Engineer: The target is a GNAT family N-acetyltransferase from Clostridium: MTTFYSLFLEFPELETERFILRQVNVKDINDLYELYSDASSLQYQQSEAMTNIDQAKKTVIAFLNGYASKKFIRWCIADKNSDKIVGVIALHSFDLINSKAEIGYMLNSNYLMHNIMTECAKVILNFAFNQAGFSKIEASIHPDNLRSINLVQKLGFKKELLLKNISFNFKTGIFEDRVIFGLYKAVPLGS

The starting design is a 63-residue minibinder: MSDFDFLFDEEYIKDMFGWIKDPELFELMKHFIKNIEDVSDEELDKLAKLIRKEQKEQAKEEE

Folding the sequences together gives this model.
């Protein structure tokens, strides 16, 4: 058996010092709306901000369906004390032939500067390498997103590629560059 | 583009929901997406349970 398919038998809830990393719940609709309706949280994303709470209802369905269909594992970052969702972090773009996945994340702009995403990403990366069995995790980052670049570099990621005009931004109507960063599972001596 | 923006495209719906074998659940997913403004939180919670049930049933068949 592969460890990959076992990830979809039961949602792999994880824990950090301050947060529970858990599956989306219907009670999260208002917090997800707050996250996705804030244009500053979406500055380097390619979709428009939400303008309607019903869009957050659809997001709950999308998160549940993406997990059920094995397209991604997307964790809501829930504060241990309040259960407020302050962000999302995901593993997606699974490549089982090459044993790699991509990590992506978004944080509520009111919660920046608290090392939240660093704390959560460390737990997700440990899970990805040691429980999910991936050999490599990639991050695809807008070249001007210095906050995200600094975060992944602090986590040990190395820049691997600059891909020119590879990603269409539906807000601006233009193709954008992406910087690809990689992090590898530690290999045993003699590999 | 967010996962949300693609939920209305018929090809996207087939791609995203094509894993569903239960035709009643498949039609319910389509109905909820098309009529989301009329869907209560209670109905969404029921849908979440149905999605998990279908996923679990398929996992048994894959054993």
């Amino acid at each position: 058996m592969t460890t990959f398919y076992s990830l979809f038998l039961e949602f792999p809830e994880l824990e950090t010092e301050r947060f529970i990393l858990r599956q989306v719940n219907v009670k999260d609709i208002n917090d997800l709306y707050e996250l996705y309706s804030d244009a500053s949280s979406l500055q380097y994303q390619q979709s428009e901000a939400m303008t309607n709470i019903d869009q957050a209802k659809k997001t709950v369905i999308a998160f549940l369906n993406g997990y059920a269909s094995k397209k991604f594992i997307r964790w809501c970052i829930a504060d241990k004390n309040s259960d407020k969702i302050v962000g999302v972090i995901a593993l997606h773009s699974f490549d089982l032939i090459n044993s790699k996945a991509e990590i992506g994340y978004m944080l509520n702009s009111n919660y920046l500067m608290h090392n939240i995403m660093t704390e959560c990403a460390k737990v997700i990366l440990n899970f990805a390498f040691n429980q999910a069995g991936f050999s490599k995790i990639e991050a695809s980052i807008h070249p001007d997103n210095l906050r995200s670049i600094n975060l992944v570099q602090k986590l040990g990621f190395k820049k691997e590629l600059l891909l020119k005009n590879i990603s269409f931004n539906f807000k601006t109507g233009i193709f954008e560059d992406r910087v690809i960063f990689g992090l590898y599972k530690a290999v045993p001596l003699g590999s | 583009m967010s996962d949300f923006d693609f939920l209305f495209d018929e090809e996207y719906i087939k791609d995203m929901f094509g894993w569903i074998k239960d035709p009643e659940l498949f039609e319910l997913m389509k109905h909820f997406i098309k009529n989301i403004e009329d869907v209560s939180d209670e109905e969404l919670d029921k849908l979440a349970k149905l999605i998990r049930k279908e996923q679990k049933e398929q996992a048994k068949e894959e054993e």

How does it sit?

Analyst: Binder M29, I33, I36, L44 and L47 lie along the target helix carrying K57, K58 and I61. Binder W19 hydrogen-bonds to target N65, while binder D41 and L44 meet target V26. All structures and binding outcomes here are computed, not measured.

Engineer: What do D15->N, L44->K and A59->I do to the strength of the complex?

Analyst: They are predicted to weaken it greatly. Binder L44 originally rests against target V26, K57 and I61, while the other two positions only graze the target. The variant has no reliable pose. A charge in that largely nonpolar patch is a plausible cause, though not isolated.

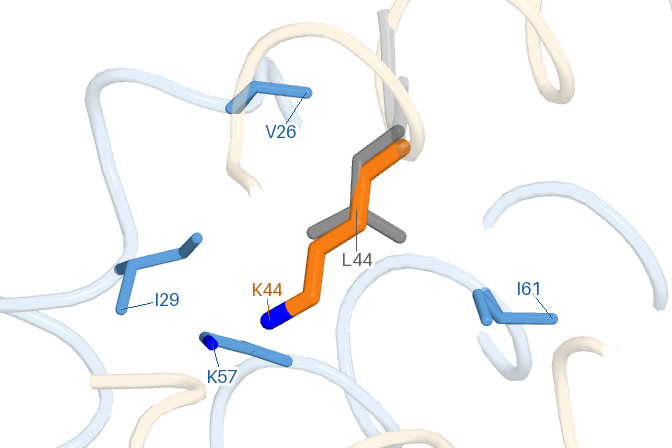
L44->K is overlaid on the earlier pose, with the old side chain gray, the new one orange, and target V26, I29, K57 and I61 blue. Dashes in these pictures mark polar contacts in a single prediction; the discussion ignores those that don't recur across predictions.

Engineer: Is the F6->W design a better binder than the incumbent?

Analyst: No, they are predicted to be on par. Neither ring holds a steady target contact, though binder R52 gains a hydrogen bond to the backbone of target V24.

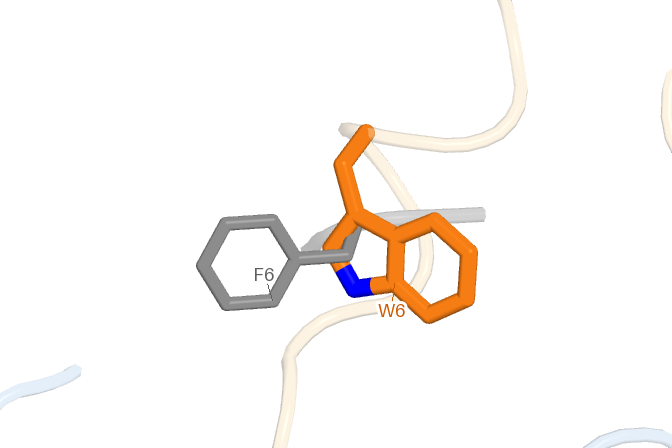
F6->W is shown with no target residue near enough to draw.

Engineer: Is binding gained or reduced with F4->Y?

Analyst: Neither; predicted binding is about unchanged. Phenylalanine skims target T59, and tyrosine settles against both M50 and T59, but the added contact brings no evident benefit.

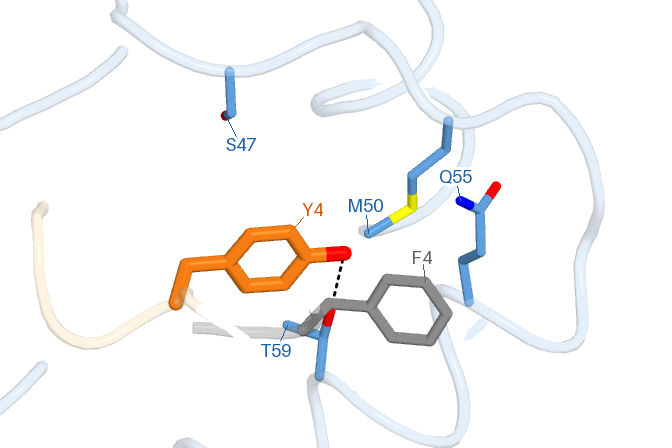
F4->Y appears near target S47, M50, Q55 and T59, with the old binder overlaid on the new pose.

Engineer: Are D3->E, F17->L and L44->F beneficial for engaging the target?

Analyst: No, they are predicted to be detrimental. Binder F44 keeps leucine's partners and adds target I29 and V60, but binder V39 loses its backbone hydrogen bond to target K57. Binder L17 largely lets go of target N65, and position 3 stays unengaged. Crowding at 44 or losing the ring at 17 could be responsible.

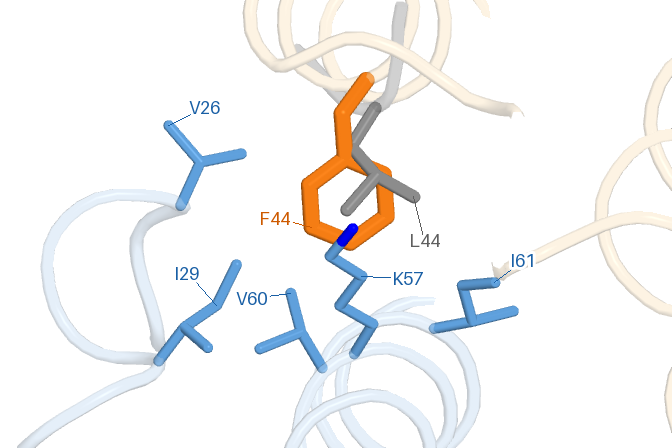
L44->F is shown with target V26, I29, K57, V60 and I61.

Engineer: How do E37->P, D41->E and L44->Q affect the complex's strength?

Analyst: They weaken it severely in the prediction, leaving no dependable pose. A polar amide replaces the leucine facing target V26 and I61. Proline could also disturb the binder's second helix near target D54 and K57, and the longer acid beside V26 may contribute.

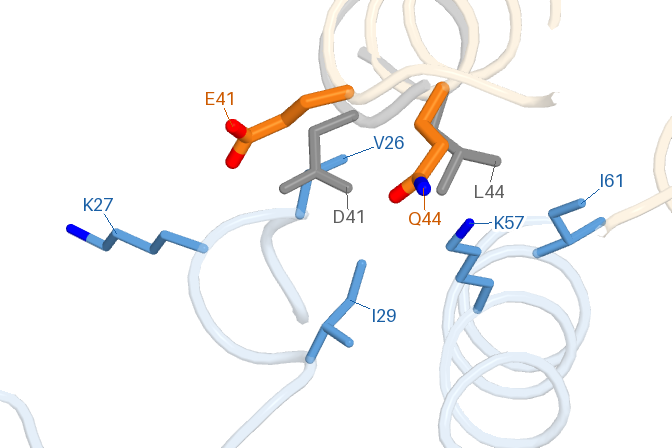
L44->Q and D41->E are overlaid on the earlier pose near target V26, K57 and I61.

Engineer: Does I33->M make a better binder than the incumbent?

Analyst: No, predicted binding is comparable. Methionine keeps the nonpolar contact with target I61 and also reaches K58, suggesting that either side chain serves.

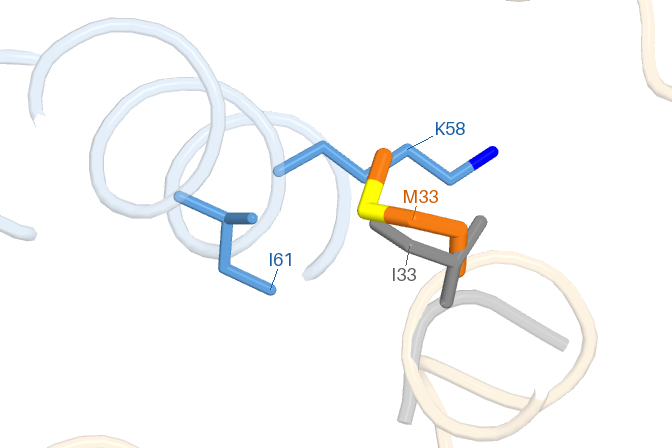
I33->M is shown beside target K58 and I61.

Engineer: Do F4->D, E37->Y and L44->Q raise or reduce binding?

Analyst: Predicted binding falls sharply. The binder can no longer be placed with confidence. Of the replaced residues, only L44 has substantial target contacts, so glutamine there is again the likely liability.

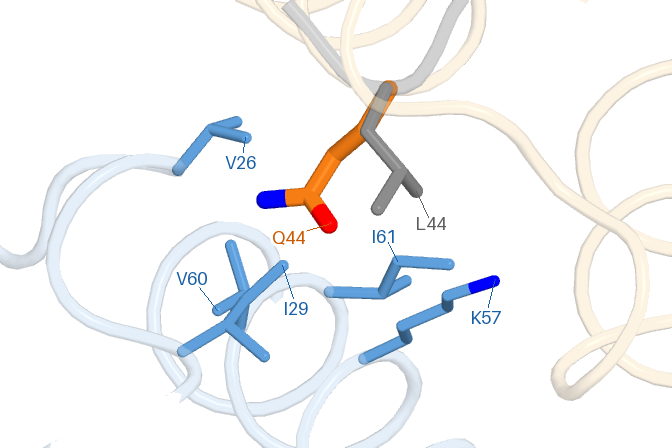
L44->Q is overlaid on the earlier pose among target V26, I29, K57, V60 and I61.

Engineer: Can I36->Y, L44->Y and L47->V be regarded as beneficial?

Analyst: No, modelled binding is poorer. Binder Y44 adds target I29 and V60 and hydrogen-bonds to the V26 backbone, and binder V47 keeps target I61. However, the pose shifts: binder Y36 retains only target K58, and binder I33 loses target I61. Extra bulk may gain local contacts at the expense of overall fit.

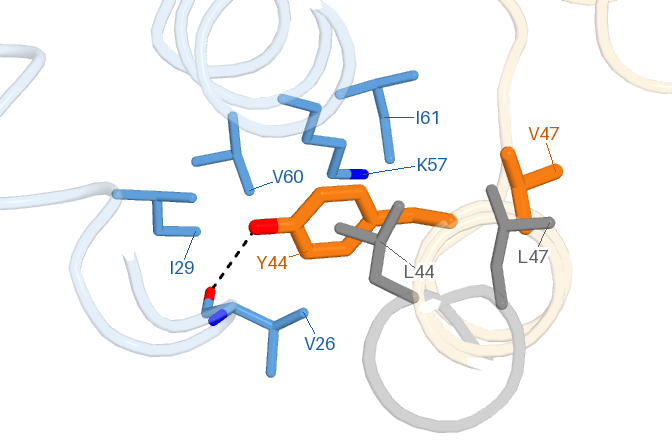
L44->Y and L47->V are shown with target V26, I29, K57, V60 and I61.

Engineer: What does binder F8->W do to the strength of the complex?

Analyst: Nothing notable is predicted. Either ring lies against target K58. Binder I33 picks up that lysine too, while binder M29 loses target I61.

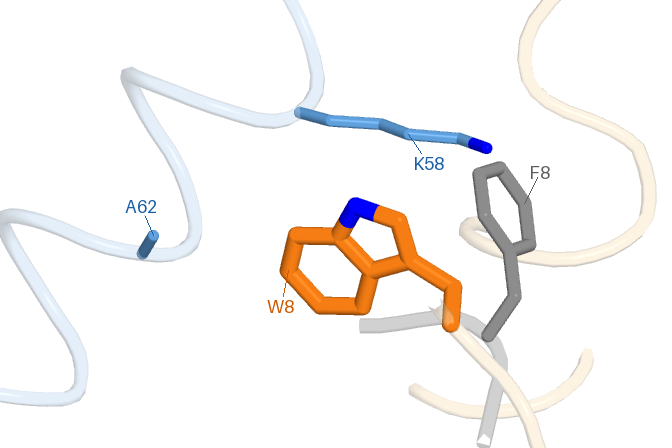
Binder F8->W is shown beside target K58 and A62.

Engineer: Is a binder with S2->Y, D5->S and Q55->L better than the incumbent?

Analyst: No, they are expected to bind similarly. Binder Y2 reaches target K71, and S5 gives up faint contacts. Binder L55 cannot keep glutamine's hydrogen bond to the target F8 backbone but still meets target Y67 and A68. That bond may be dispensable, or its loss offset.

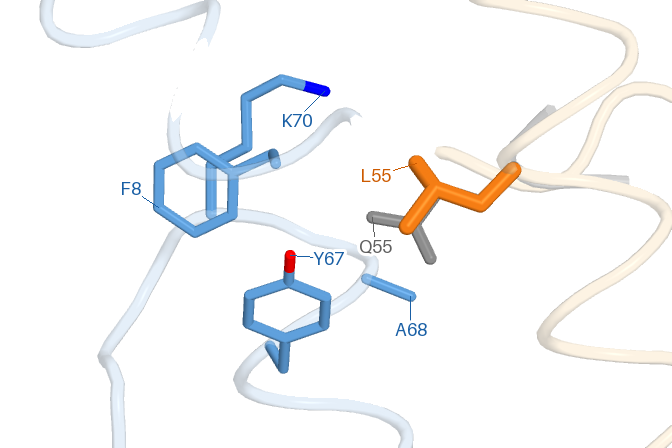
Binder Q55->L is shown with target F8, Y67, A68 and K70.

Engineer: Is binding gained or reduced with L7->F, L44->T and A59->Q?

Analyst: Reduced, by prediction. Binder T44 keeps target I61 but loses V26 and K57, plausibly because threonine is shorter and more polar. Binder F7 stays unengaged, and new hydrogen bonds from binder Q59 to the backbone of target F8 and L9 do not rescue the design.

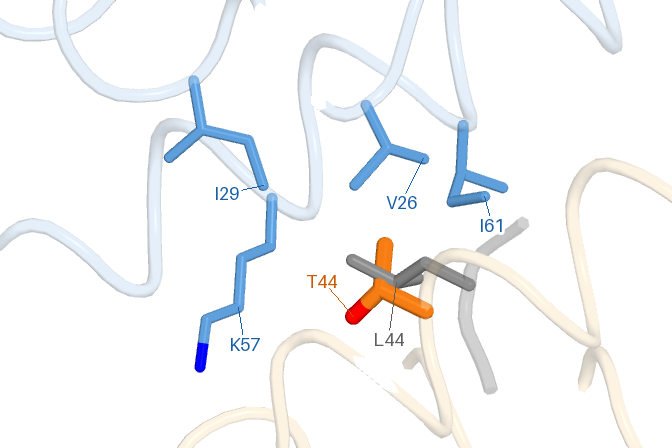
L44->T is shown with target V26, I29, K57 and I61.

Engineer: Do D3->E, F4->N and D41->L benefit engagement?

Analyst: Yes, predicted binding improves, and this becomes the incumbent. Binder L41 meets target V26 as aspartate does, but a hydrocarbon probably suits valine better than a charge. Binder I36 gains a backbone hydrogen bond to target K57. Binder E3 and N4 only brush target R74 and S47, though their share cannot be separated.

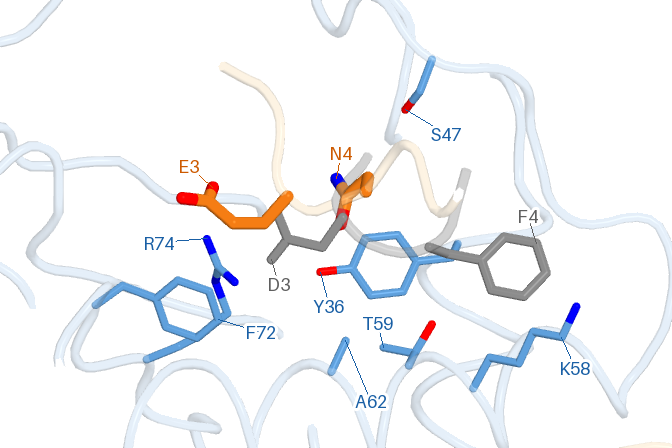
D3->E and F4->N are shown with target residues including S47, T59 and R74.

Engineer: What does A48->V do to that complex?

Analyst: It is predicted to strengthen it, and is carried forward. Alanine hardly reaches target L64, whereas valine nestles against V26 and L64, probably filling a small nonpolar gap. Binder R52 also gains a hydrogen bond to target N25, while binder M16 trades its backbone bond to target N65 for contact with F72.

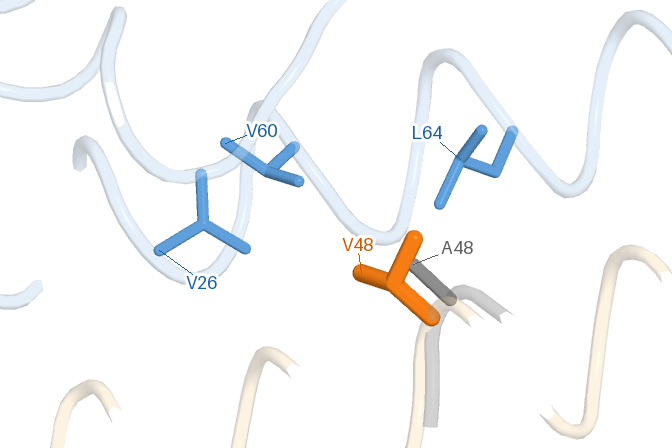
A48->V is shown with target V26, V60 and L64.

Engineer: Does the S2->T design bind better than the incumbent?

Analyst: No, the predictions put them level. Neither residue makes lasting contact with the target.

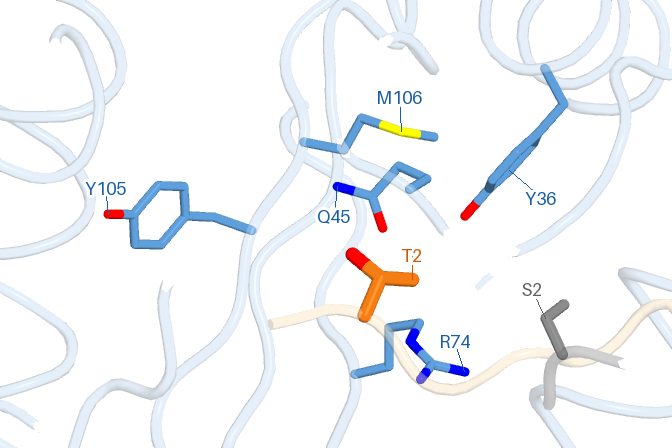
S2->T appears with target Y36, Q45 and R74, the old binder overlaid on the new pose.

Engineer: Does binding rise or fall with E3->Y, L7->N and L41->Y?

Analyst: Predicted binding rises, and all three are kept. Binder Y41 extends beyond target V26 to I29 and K57, and binder F6 gains target Q55 and K58. Binder Y3 and N7 have no steady partners, and the incumbent's E3 salt bridge to target R74 disappears. The ring's broader coverage at 41 may explain the gain, but is not isolated.

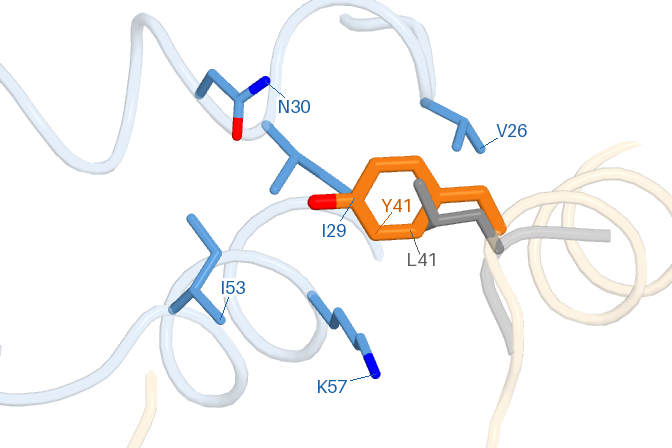
L41->Y is shown with target V26, I29, N30, I53 and K57.

Engineer: Can K60->R be regarded as beneficial?

Analyst: No, it is predicted to be inconsequential. Both positive side chains merely graze target L9.

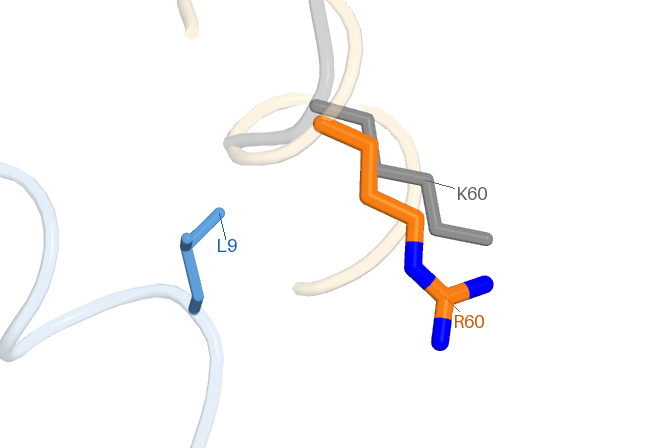
K60->R is shown beside target L9.

Engineer: Which design is best overall?

Analyst: The one carrying D3->Y, F4->N, L7->N, D41->Y and A48->V, with a confidently modelled interface and far better predicted binding than the start: MSYNDFNFDEEYIKDMFGWIKDPELFELMKHFIKNIEDVSYEELDKLVKLIRKEQKEQAKEEE

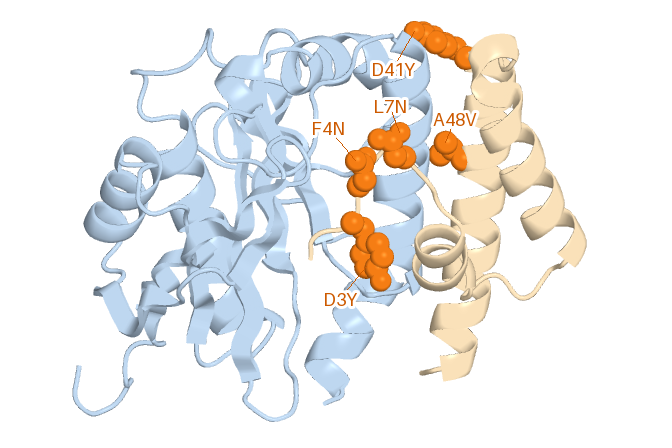
The whole final complex shows the target pale blue, the binder pale orange, and side chains differing from the start as orange spheres.

Engineer: What does this target want from a binder?

Analyst: The predictions favor well-fitted nonpolar coverage of target V26, I29, I61 and L64. On the binder, that means leucine at 44, valine at 48, and probably tyrosine or leucine rather than aspartate at 41, with M29, I33 and L47 against target I61. Around this core, the best design hydrogen-bonds through W19 to target N65, through R52 to target Q23, V24 and N25, and through backbone bonds from I36 and V39 to target K57.

The predictions offer little for enlarging the binder's loop aromatics at 4, 6 or 8. Above all, they argue against replacing binder L44. Although other substitutions always accompany that change, designs with aromatics or threonine there fare worse, and those with lysine or glutamine far worse.